Target, a response regulator transcription factor from Microbacterium (possibly a single domain of it): MPRRHSANPGALRVRPTLSPLPELTSREQEVLEALGEGKSTSEIAAALHLSVGTVKGYLSSIMAKWNARDRVQVIVLAVRSGALVLT

Starting binder, a nanobody: DVQLQESGGGLVQAGGSLRLSCAASGSISSFDAVGWWRQAPGKEREFVARIIRGEPPELADSVKGRFTISIDSAENTLALQMNRLKPEDTAVYYCFAADDSQYWGQGTQVTVSS

Predicted starting complex, target first:
Amino acid sequence: MPRRHSANPGALRVRPTLSPLPELTSREQEVLEALGEGKSTSEIAAALHLSVGTVKGYLSSIMAKWNARDRVQVIVLAVRSGALVLT
Amino acid sequence: DVQLQESGGGLVQAGGSLRLSCAASGSISSFDAVGWWRQAPGKEREFVARIIRGEPPELADSVKGRFTISIDSAENTLALQMNRLKPEDTAVYYCFAADDSQYWGQGTQVTVSS
Repeated sequence: MPRRHSANPGALRVRPTLSPLPELTSREQEVLEALGEGKSTSEIAAALHLSVGTVKGYLSSIMAKWNARDRVQVIVLAVRSGALVLT
Repeated sequence: DVQLQESGGGLVQAGGSLRLSCAASGSISSFDAVGWWRQAPGKEREFVARIIRGEPPELADSVKGRFTISIDSAENTLALQMNRLKPEDTAVYYCFAADDSQYWGQGTQVTVSS
């Protein structure tokens, strides 16, 4: 595997910290759970009665809170921390 | 390509105030989310305040009642008013914006002396 920790390509993206992940609000948690079910942004918006732009805003804020590069890393961090259970 | 530029940082005594501004090369109101994060030496970057499209502003518990976040559409800026500053607020403050991508400013240093 070409992956490295701490001193790798994109060196500033070395590894998640071991600190507890920042808590999410109830609305952020709902968005995260829907994402974990495989819902698209449009499906999440319909399910939660939000606009697509609002859902995208929540997803981007979760990524920023957790220092996640993308939605895949959000799911990985959520599963590792127990914030999300995938089946 | 979106560019964000922070201003308003500096050295201030405890109990003082600062106002940070973030200018964007595109329309600040067109983003899905905008906000402020901060990072102190040796610590993780932490959430300070944000505005998500269509939602009221949200602030971290540690700054509620002291900080206010706002968008000035006429000036096309995101602002962070910081009052009753404490030494613990010392950090580099980053402007954040997102649409389909995430954008970060270069950061502005805020130093609060006791």

The site is mostly helical, taking in target E28 and a stretch from G53 to K65, with T25, L50, A68 and R69 in nearby loops. Numbering runs sequentially along each chain, with no antibody scheme. Every structure and binding effect here is computed, not measured. Mutations always belong to the binder, and the baseline is the best design so far, initially the starting one.

## CDR2 and D100

Suppose someone swaps in R50->S + R53->L + E55->F + D100->E. In CDR2, R50 pairs with target E28 and hydrogen-bonds to S61, R53 lies against target G53, and E55 hydrogen-bonds to target Y58. In CDR3, D100 pairs with target K56. Would that be an upgrade for binding?

No, a large predicted downgrade, with no reliable bound structure. Disturbing so many polar contacts together may be the cause.

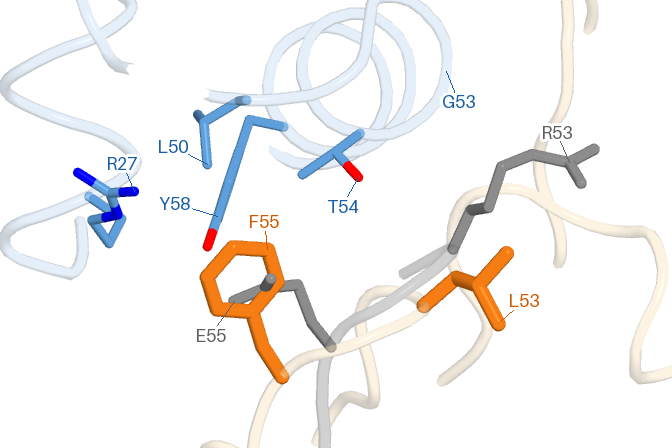
E55->F and R53->L near target G53, T54 and Y58, with old side chains gray, new ones orange and target residues blue. The close-ups each come from a single predicted structure, whose polar contacts are dashed; a bond that most other predictions lack is treated as absent in the text.

## R53 and outlying positions

Is binding increased, decreased or unchanged by S30->F + R53->N + P56->I + D99->E? Binder S30 and P56 have no lasting contact, D99 grazes target S60, and R53 hydrogen-bonds through its backbone to target T54.

Sharply decreased, in the prediction, and the binder finds no clear placement. Losing arginine and proline might alter the shape of CDR2.

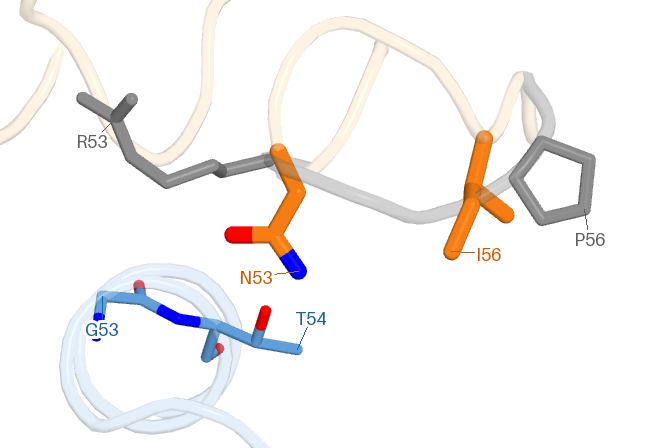
R53->N and P56->I, laid onto the baseline pose, near target G53 and T54.

## Positions 32 and 102

In CDR1, D32 forms a salt bridge with target K56, while Q102 in CDR3 hydrogen-bonds to the backbone of target S60. Is D32->N + Q102->W worth synthesizing for tighter binding?

No, it is predicted to bind far worse, without a convincing complex. Asparagine gives up the charge, and tryptophan may be too bulky beside the helix.

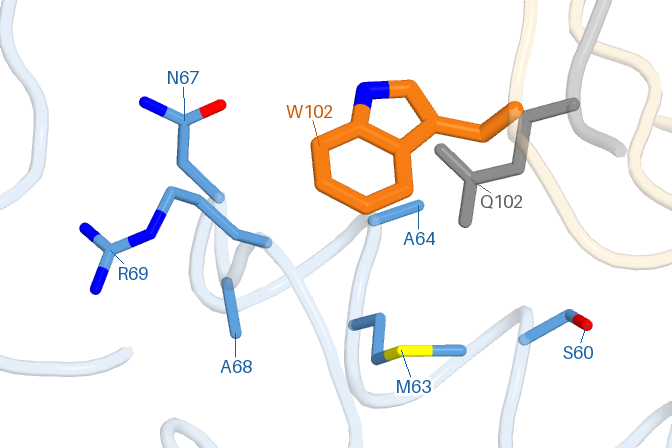
Q102->W near target S60, M63, A64 and R69.

## The CDR3 aspartates

Binder D99 only brushes target S60, while D100 pairs with target K56. What would you expect from D99->E + D100->P?

Expect much weaker binding; the modelled placement is uncertain. Proline removes an acid facing the lysine and constrains the backbone, and either could unsettle CDR3.

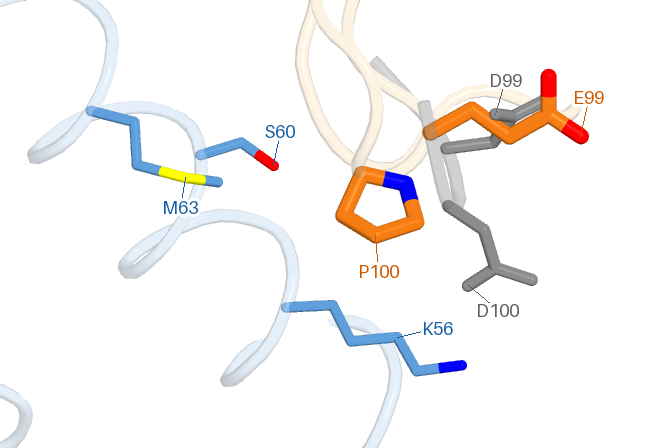
D100->P and D99->E near target K56, S60 and M63.

## The CDR2 arginines and G54

Binder R50 engages target E28 and S61, R53 meets target G53 and T54, and G54 skims target T54. Does R50->K + R53->Y + G54->L reduce binding?

Yes, greatly, by prediction, and no dependable pose emerges. Lysine keeps the charge at 50, but the turn may need glycine's backbone freedom at 54.

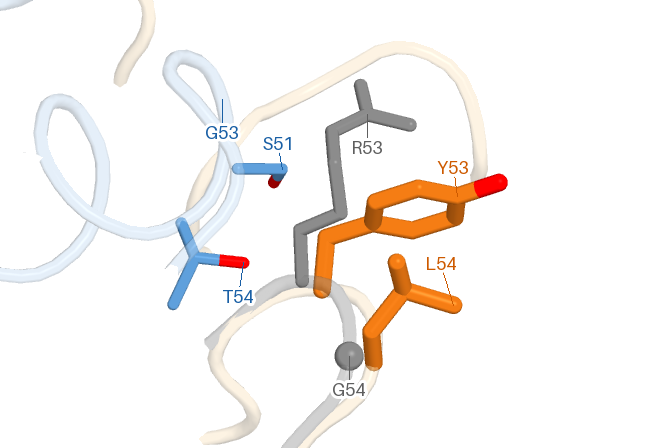
R53->Y and G54->L, laid onto the baseline pose, near target S51, G53 and T54.

## Positions 32, 50 and 96

Binder D32 pairs with target K56, and F96 in CDR3 rests on target A64. R50 pairs with target E28 but also sits near the like charge of K65. Does D32->N + R50->L + F96->H enhance binding?

Yes, it enhances predicted binding and becomes the baseline. N32 still lies against target G53 and K56, L50 just reaches E28 and S61, and H96 just reaches S60 and A64.

Salt bridges are lost, so the contacts do not readily explain the gain, though relief from repulsion by K65 may help. With N32 acceptable here, tryptophan at 102 looks the likelier problem in D32->N + Q102->W.

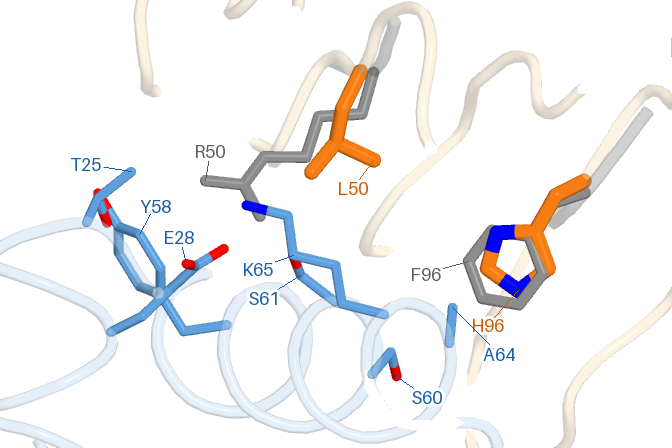
R50->L and F96->H near target E28, S60, S61, A64 and K65.

## Across the CDRs

Suppose A33->I + I52->V + E55->T + A98->D goes in. Binder A33 sits on target G57, I52 on G57 and Y58, and E55 on T54 and Y58, while A98 grazes S60. Is that an upgrade?

No, a steep computed downgrade, with no trustworthy complex. The shorter side chains at 52 and 55 may no longer reach target Y58.

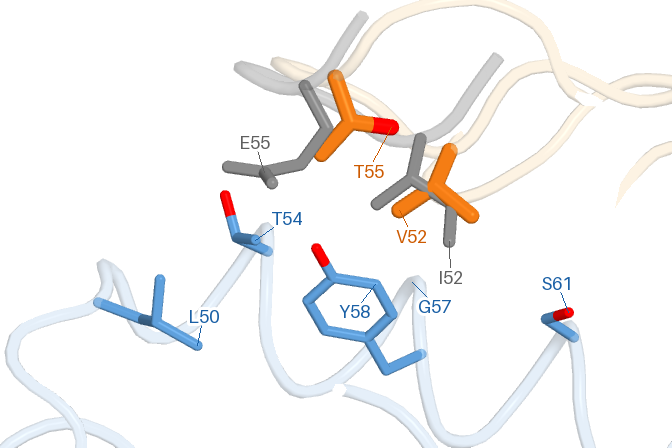
I52->V and E55->T near target T54, G57 and Y58.

## Facing target Y58

Binder I52 and E55 both contact target Y58, and R53 lies against target G53. How would you classify the effect of I52->N + R53->L + E55->R on binding?

As a large predicted decrease, with the pose unresolved. A polar residue replaces a hydrophobic contact and the charge at 55 reverses, both plausibly poor matches for this patch.

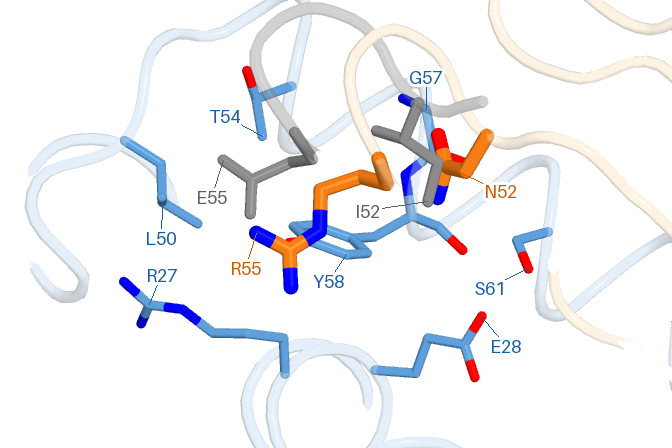
I52->N and E55->R near target R27, T54, G57 and Y58.

## Around the target glycines

Binder N32 touches target G53 and K56, I52 covers G57 and Y58, R53 meets G53, and A98 brushes S60. Is N32->R + I52->Y + R53->K + A98->V worth making?

No, it probably binds far worse, as the model cannot place it securely. Arginine may repel target K56, and tyrosine may crowd the helix at G57.

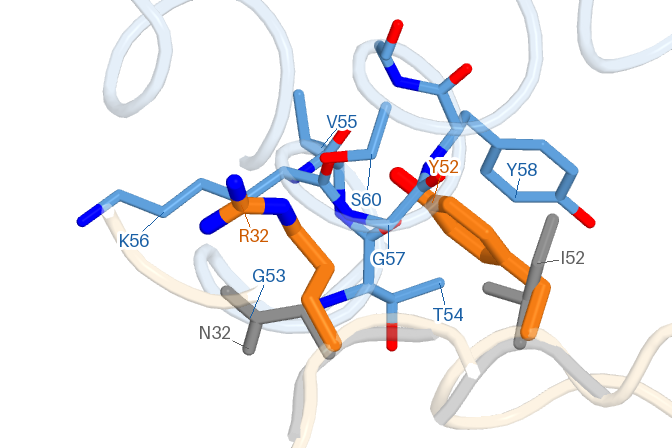
I52->Y and N32->R, laid onto the baseline pose, near target G53, K56, G57 and Y58.

## Positions 32, 52 and 53

What should we expect from N32->E + I52->L + R53->G? Binder N32 lies beside target K56, I52 on G57 and Y58, and R53 against G53 and T54.

Expect much weaker binding, with no credible modelled complex. Glutamate should suit a neighbouring lysine, so suspicion falls more on leucine's different branching or a loop loosened by glycine.

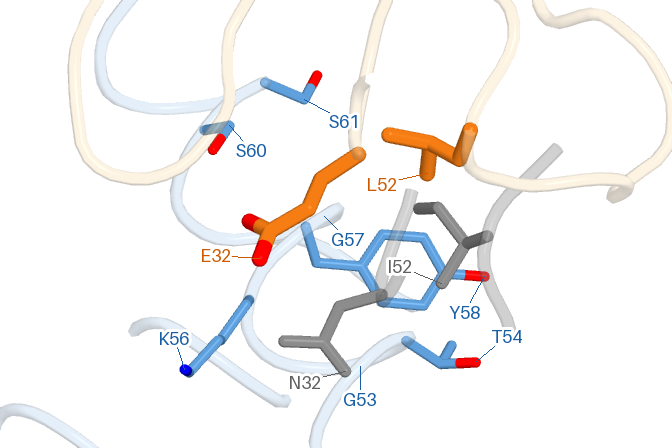
I52->L and N32->E near target G53, K56, G57 and Y58.

## The CDR2 glutamates and L50

Binder L50 skims target E28 and S61, and E55 hydrogen-bonds to target Y58. E58 touches target T25 and pairs with K65, though it is near the like-charged E28. Does L50->T + E55->Y + E58->W reduce binding?

Yes, the predicted loss is large and the pose indeterminate. Large aromatic rings probably cannot replace the acids' polar interactions.

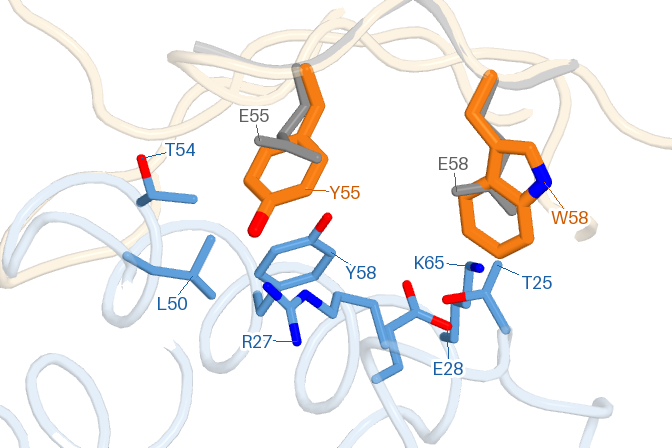
E58->W and E55->Y, laid onto the baseline pose, near target T25, E28, Y58 and K65.

## Amides at 50 and 52

Binder L50 makes slight contact with target E28 and S61, and I52 rests on G57 and Y58. Does L50->N + I52->Q enhance binding?

No, it greatly reduces computed binding, leaving no firm placement. Amides are costly to bury without hydrogen-bond partners, which the exposed helix backbone at G57 may not supply.

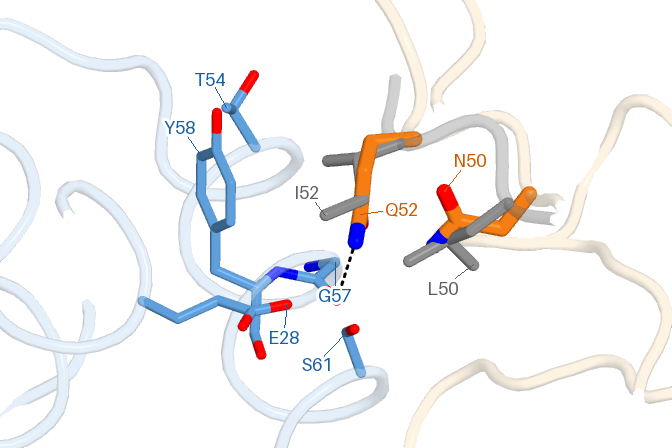
I52->Q and L50->N near target E28, G57, Y58 and S61.

## Near target G53 and T54

Suppose the binder takes N32->G + R53->Y + E55->V. N32 and R53 both touch target G53, and E55 contacts target T54 and Y58. Would binding get an upgrade?

No, a severe predicted downgrade, without a settled pose. Glycine offers target K56 no side chain and valine cannot hydrogen-bond to Y58, and either may matter.

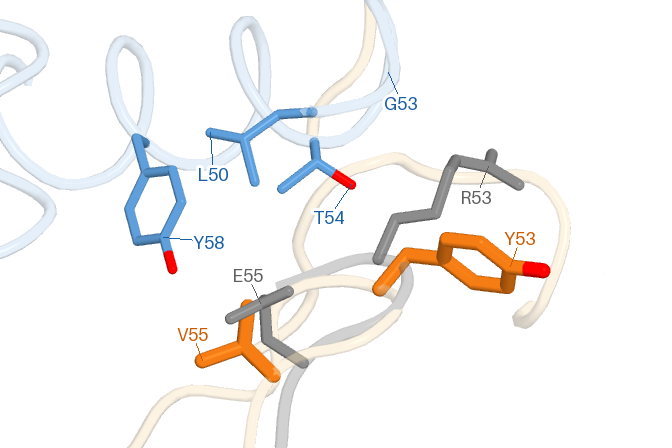
E55->V and R53->Y near target G53, T54 and Y58.

## CDR1 with 50 and 101

Binder N32 touches target G53 and K56, A33 sits on G57, L50 grazes E28 and S61, and S101 has no lasting partner. Does N32->D + A33->I + L50->R + S101->E leave binding increased, decreased or unchanged?

Increased, according to the prediction, so this is the new baseline. The pose shifts: D32 regains its salt bridge to target K56, I33 leans on that lysine, and R50 hydrogen-bonds to S61 and the G57 backbone. Framework W37 gains contact with target S61 and K65, and E44 with P22. Meanwhile binder I52 leaves G57 and Y58, and F47 leaves K65.

Restored polar contacts and a larger hydrophobic residue at 33 may outweigh those losses and the closeness of E101 to the like-charged target D70. A33->I also appeared in a much poorer variant, so its companions evidently matter.

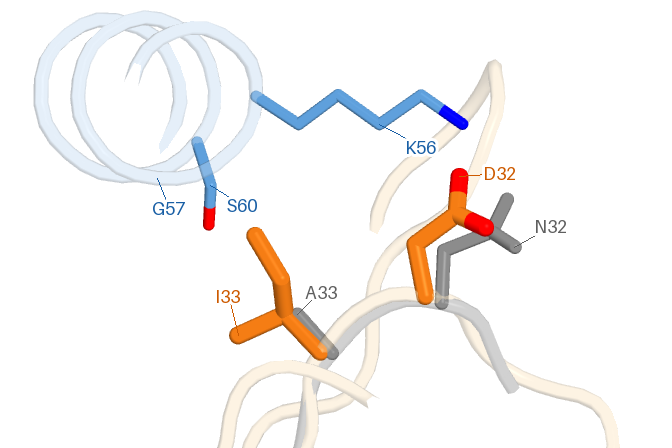
N32->D and A33->I near target K56, G57 and S60, with the old binder laid onto the new pose.

## Positions 33, 50 and 102

Binder I33 rests on target K56, and R50 bonds to G57 and S61. Q102 now lies against target M63 and R69 and hydrogen-bonds to the backbone of M63, A64 and A68. Is I33->L + R50->T + Q102->I worth synthesizing?

No, it is predicted to bind far worse. In a different pose, L33 contacts target G57, S60 and S61, but T50 and I102 hold no lasting contact. Short, branched side chains probably lack the reach of the long polar ones.

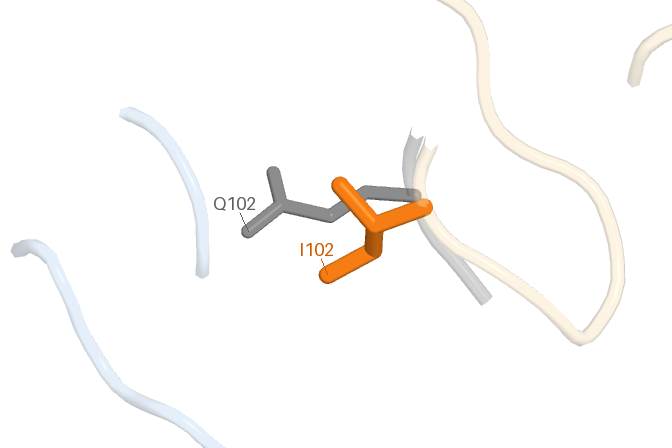
Q102->I, with the old binder laid onto the new pose and no target residue near enough to draw.

## CDR3 with 33 and 52

Binder I33 touches target K56, I52 sits on G53, D99 brushes M63, and Q102 bonds to the target backbone from M63 to R69. What would you expect of I33->F + I52->L + D99->H + Q102->N?

Expect far weaker binding; the model yields no reliable arrangement. Phenylalanine may crowd the helix, and asparagine may fall short of glutamine's partners.

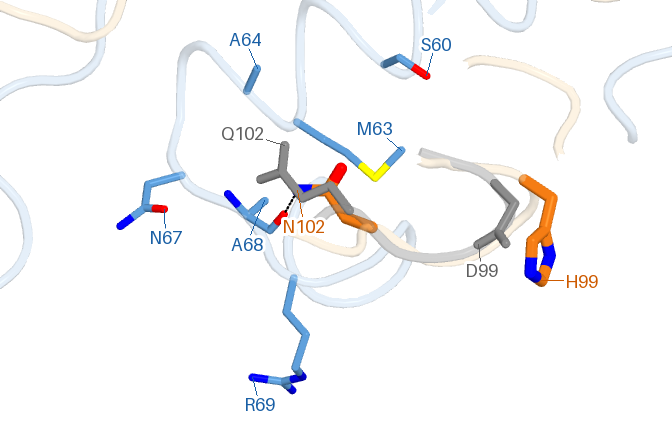
Q102->N and D99->H near target S60, M63, A64 and R69.

## Positions 96 and 102

Binder H96 only skims target S60 and A64, while Q102 makes its network of bonds to the backbone around target M63 and R69. Does H96->F + Q102->K reduce binding?

No, it increases predicted binding and is carried forward. F96 rests on target A64, and K102 lies along M63 and hydrogen-bonds to the R69 backbone. As the pose shifts, binder D32 gains target G53 and I33 moves from K56 to G57 and S61, while W37 loses S61 and E44 loses P22.

Phenylalanine likely covers the alanine better, and lysine keeps a long arm with a hydrogen-bond donor. Neither mutation is tested alone.

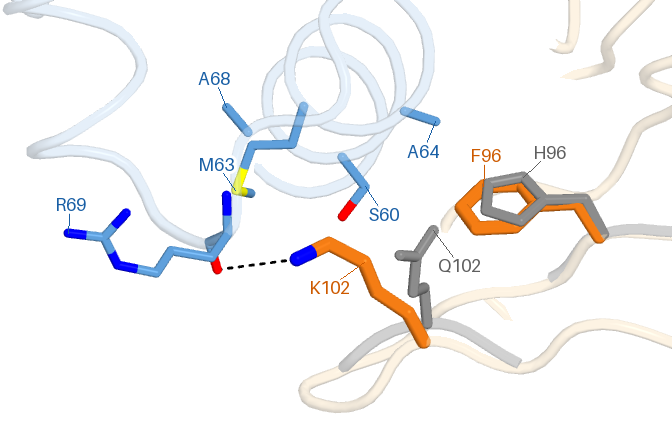
Q102->K and H96->F near target M63, A64 and R69, with the old binder laid onto the new pose.

## The isoleucines and F96

Binder I33 lies on target G57 and S61, I52 on T54, G57 and Y58, and F96 on A64. Does I33->L + I52->L + F96->Y enhance binding?

No, computed binding falls steeply. L33 adds target S60, L52 loses T54, and Y96 stays on A64. Such small contact changes hardly explain the drop, though a close fit may depend on isoleucine's branching.

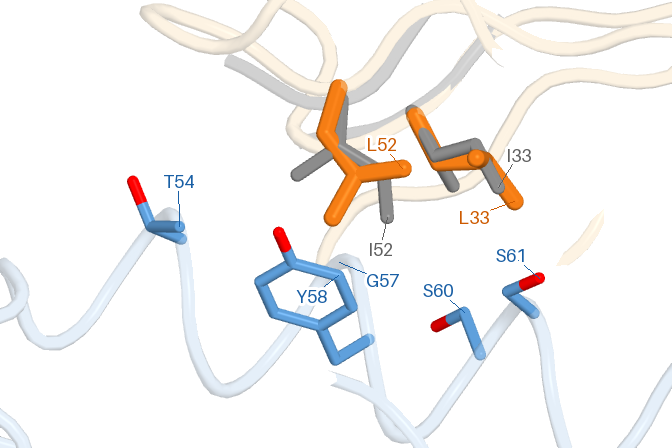
I52->L and I33->L near target T54, G57, Y58, S60 and S61.

## What does this target want from a binder?

The best design is the baseline reached with H96->F + Q102->K: DVQLQESGGGLVQAGGSLRLSCAASGSISSFDIVGWWRQAPGKEREFVARIIRGEPPELADSVKGRFTISIDSAENTLALQMNRLKPEDTAVYYCFAADDEKYWGQGTQVTVSS

It differs from the start by A33->I + S101->E + Q102->K, and it is predicted to bind far better, with a confidently modelled interface.

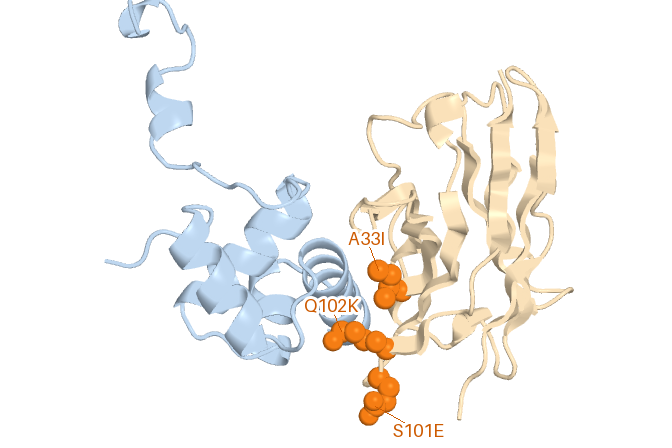
The final complex, with the target pale blue, the binder pale orange and side chains that differ from the start as orange spheres.

The predictions favor hydrophobic cover for the target's small helical residues: binder I33 on G57 and S61, I52 across T54, G57 and Y58, and F96 with framework W37 on A64. Framework F47 lies against target K65, and binder E58 against T25.

Around that core they favor the acids D32 and D100 at target K56, and E55 hydrogen-bonding to target Y58. Binder R50 pairs with target E28 and bonds to S61, although one improved variant manages with leucine there and asparagine at 32. Position 102 appears to suit a long hydrogen-bond donor, lysine or glutamine, reaching toward target M63 and R69.

The predictions discourage replacing binder I52, R53 or E55, since every variant that does so fares far worse. The same holds for leucine or phenylalanine at 33, proline at 100, and tryptophan, isoleucine or asparagine at 102. Because mutations always come in groups, these preferences are inferences from combinations.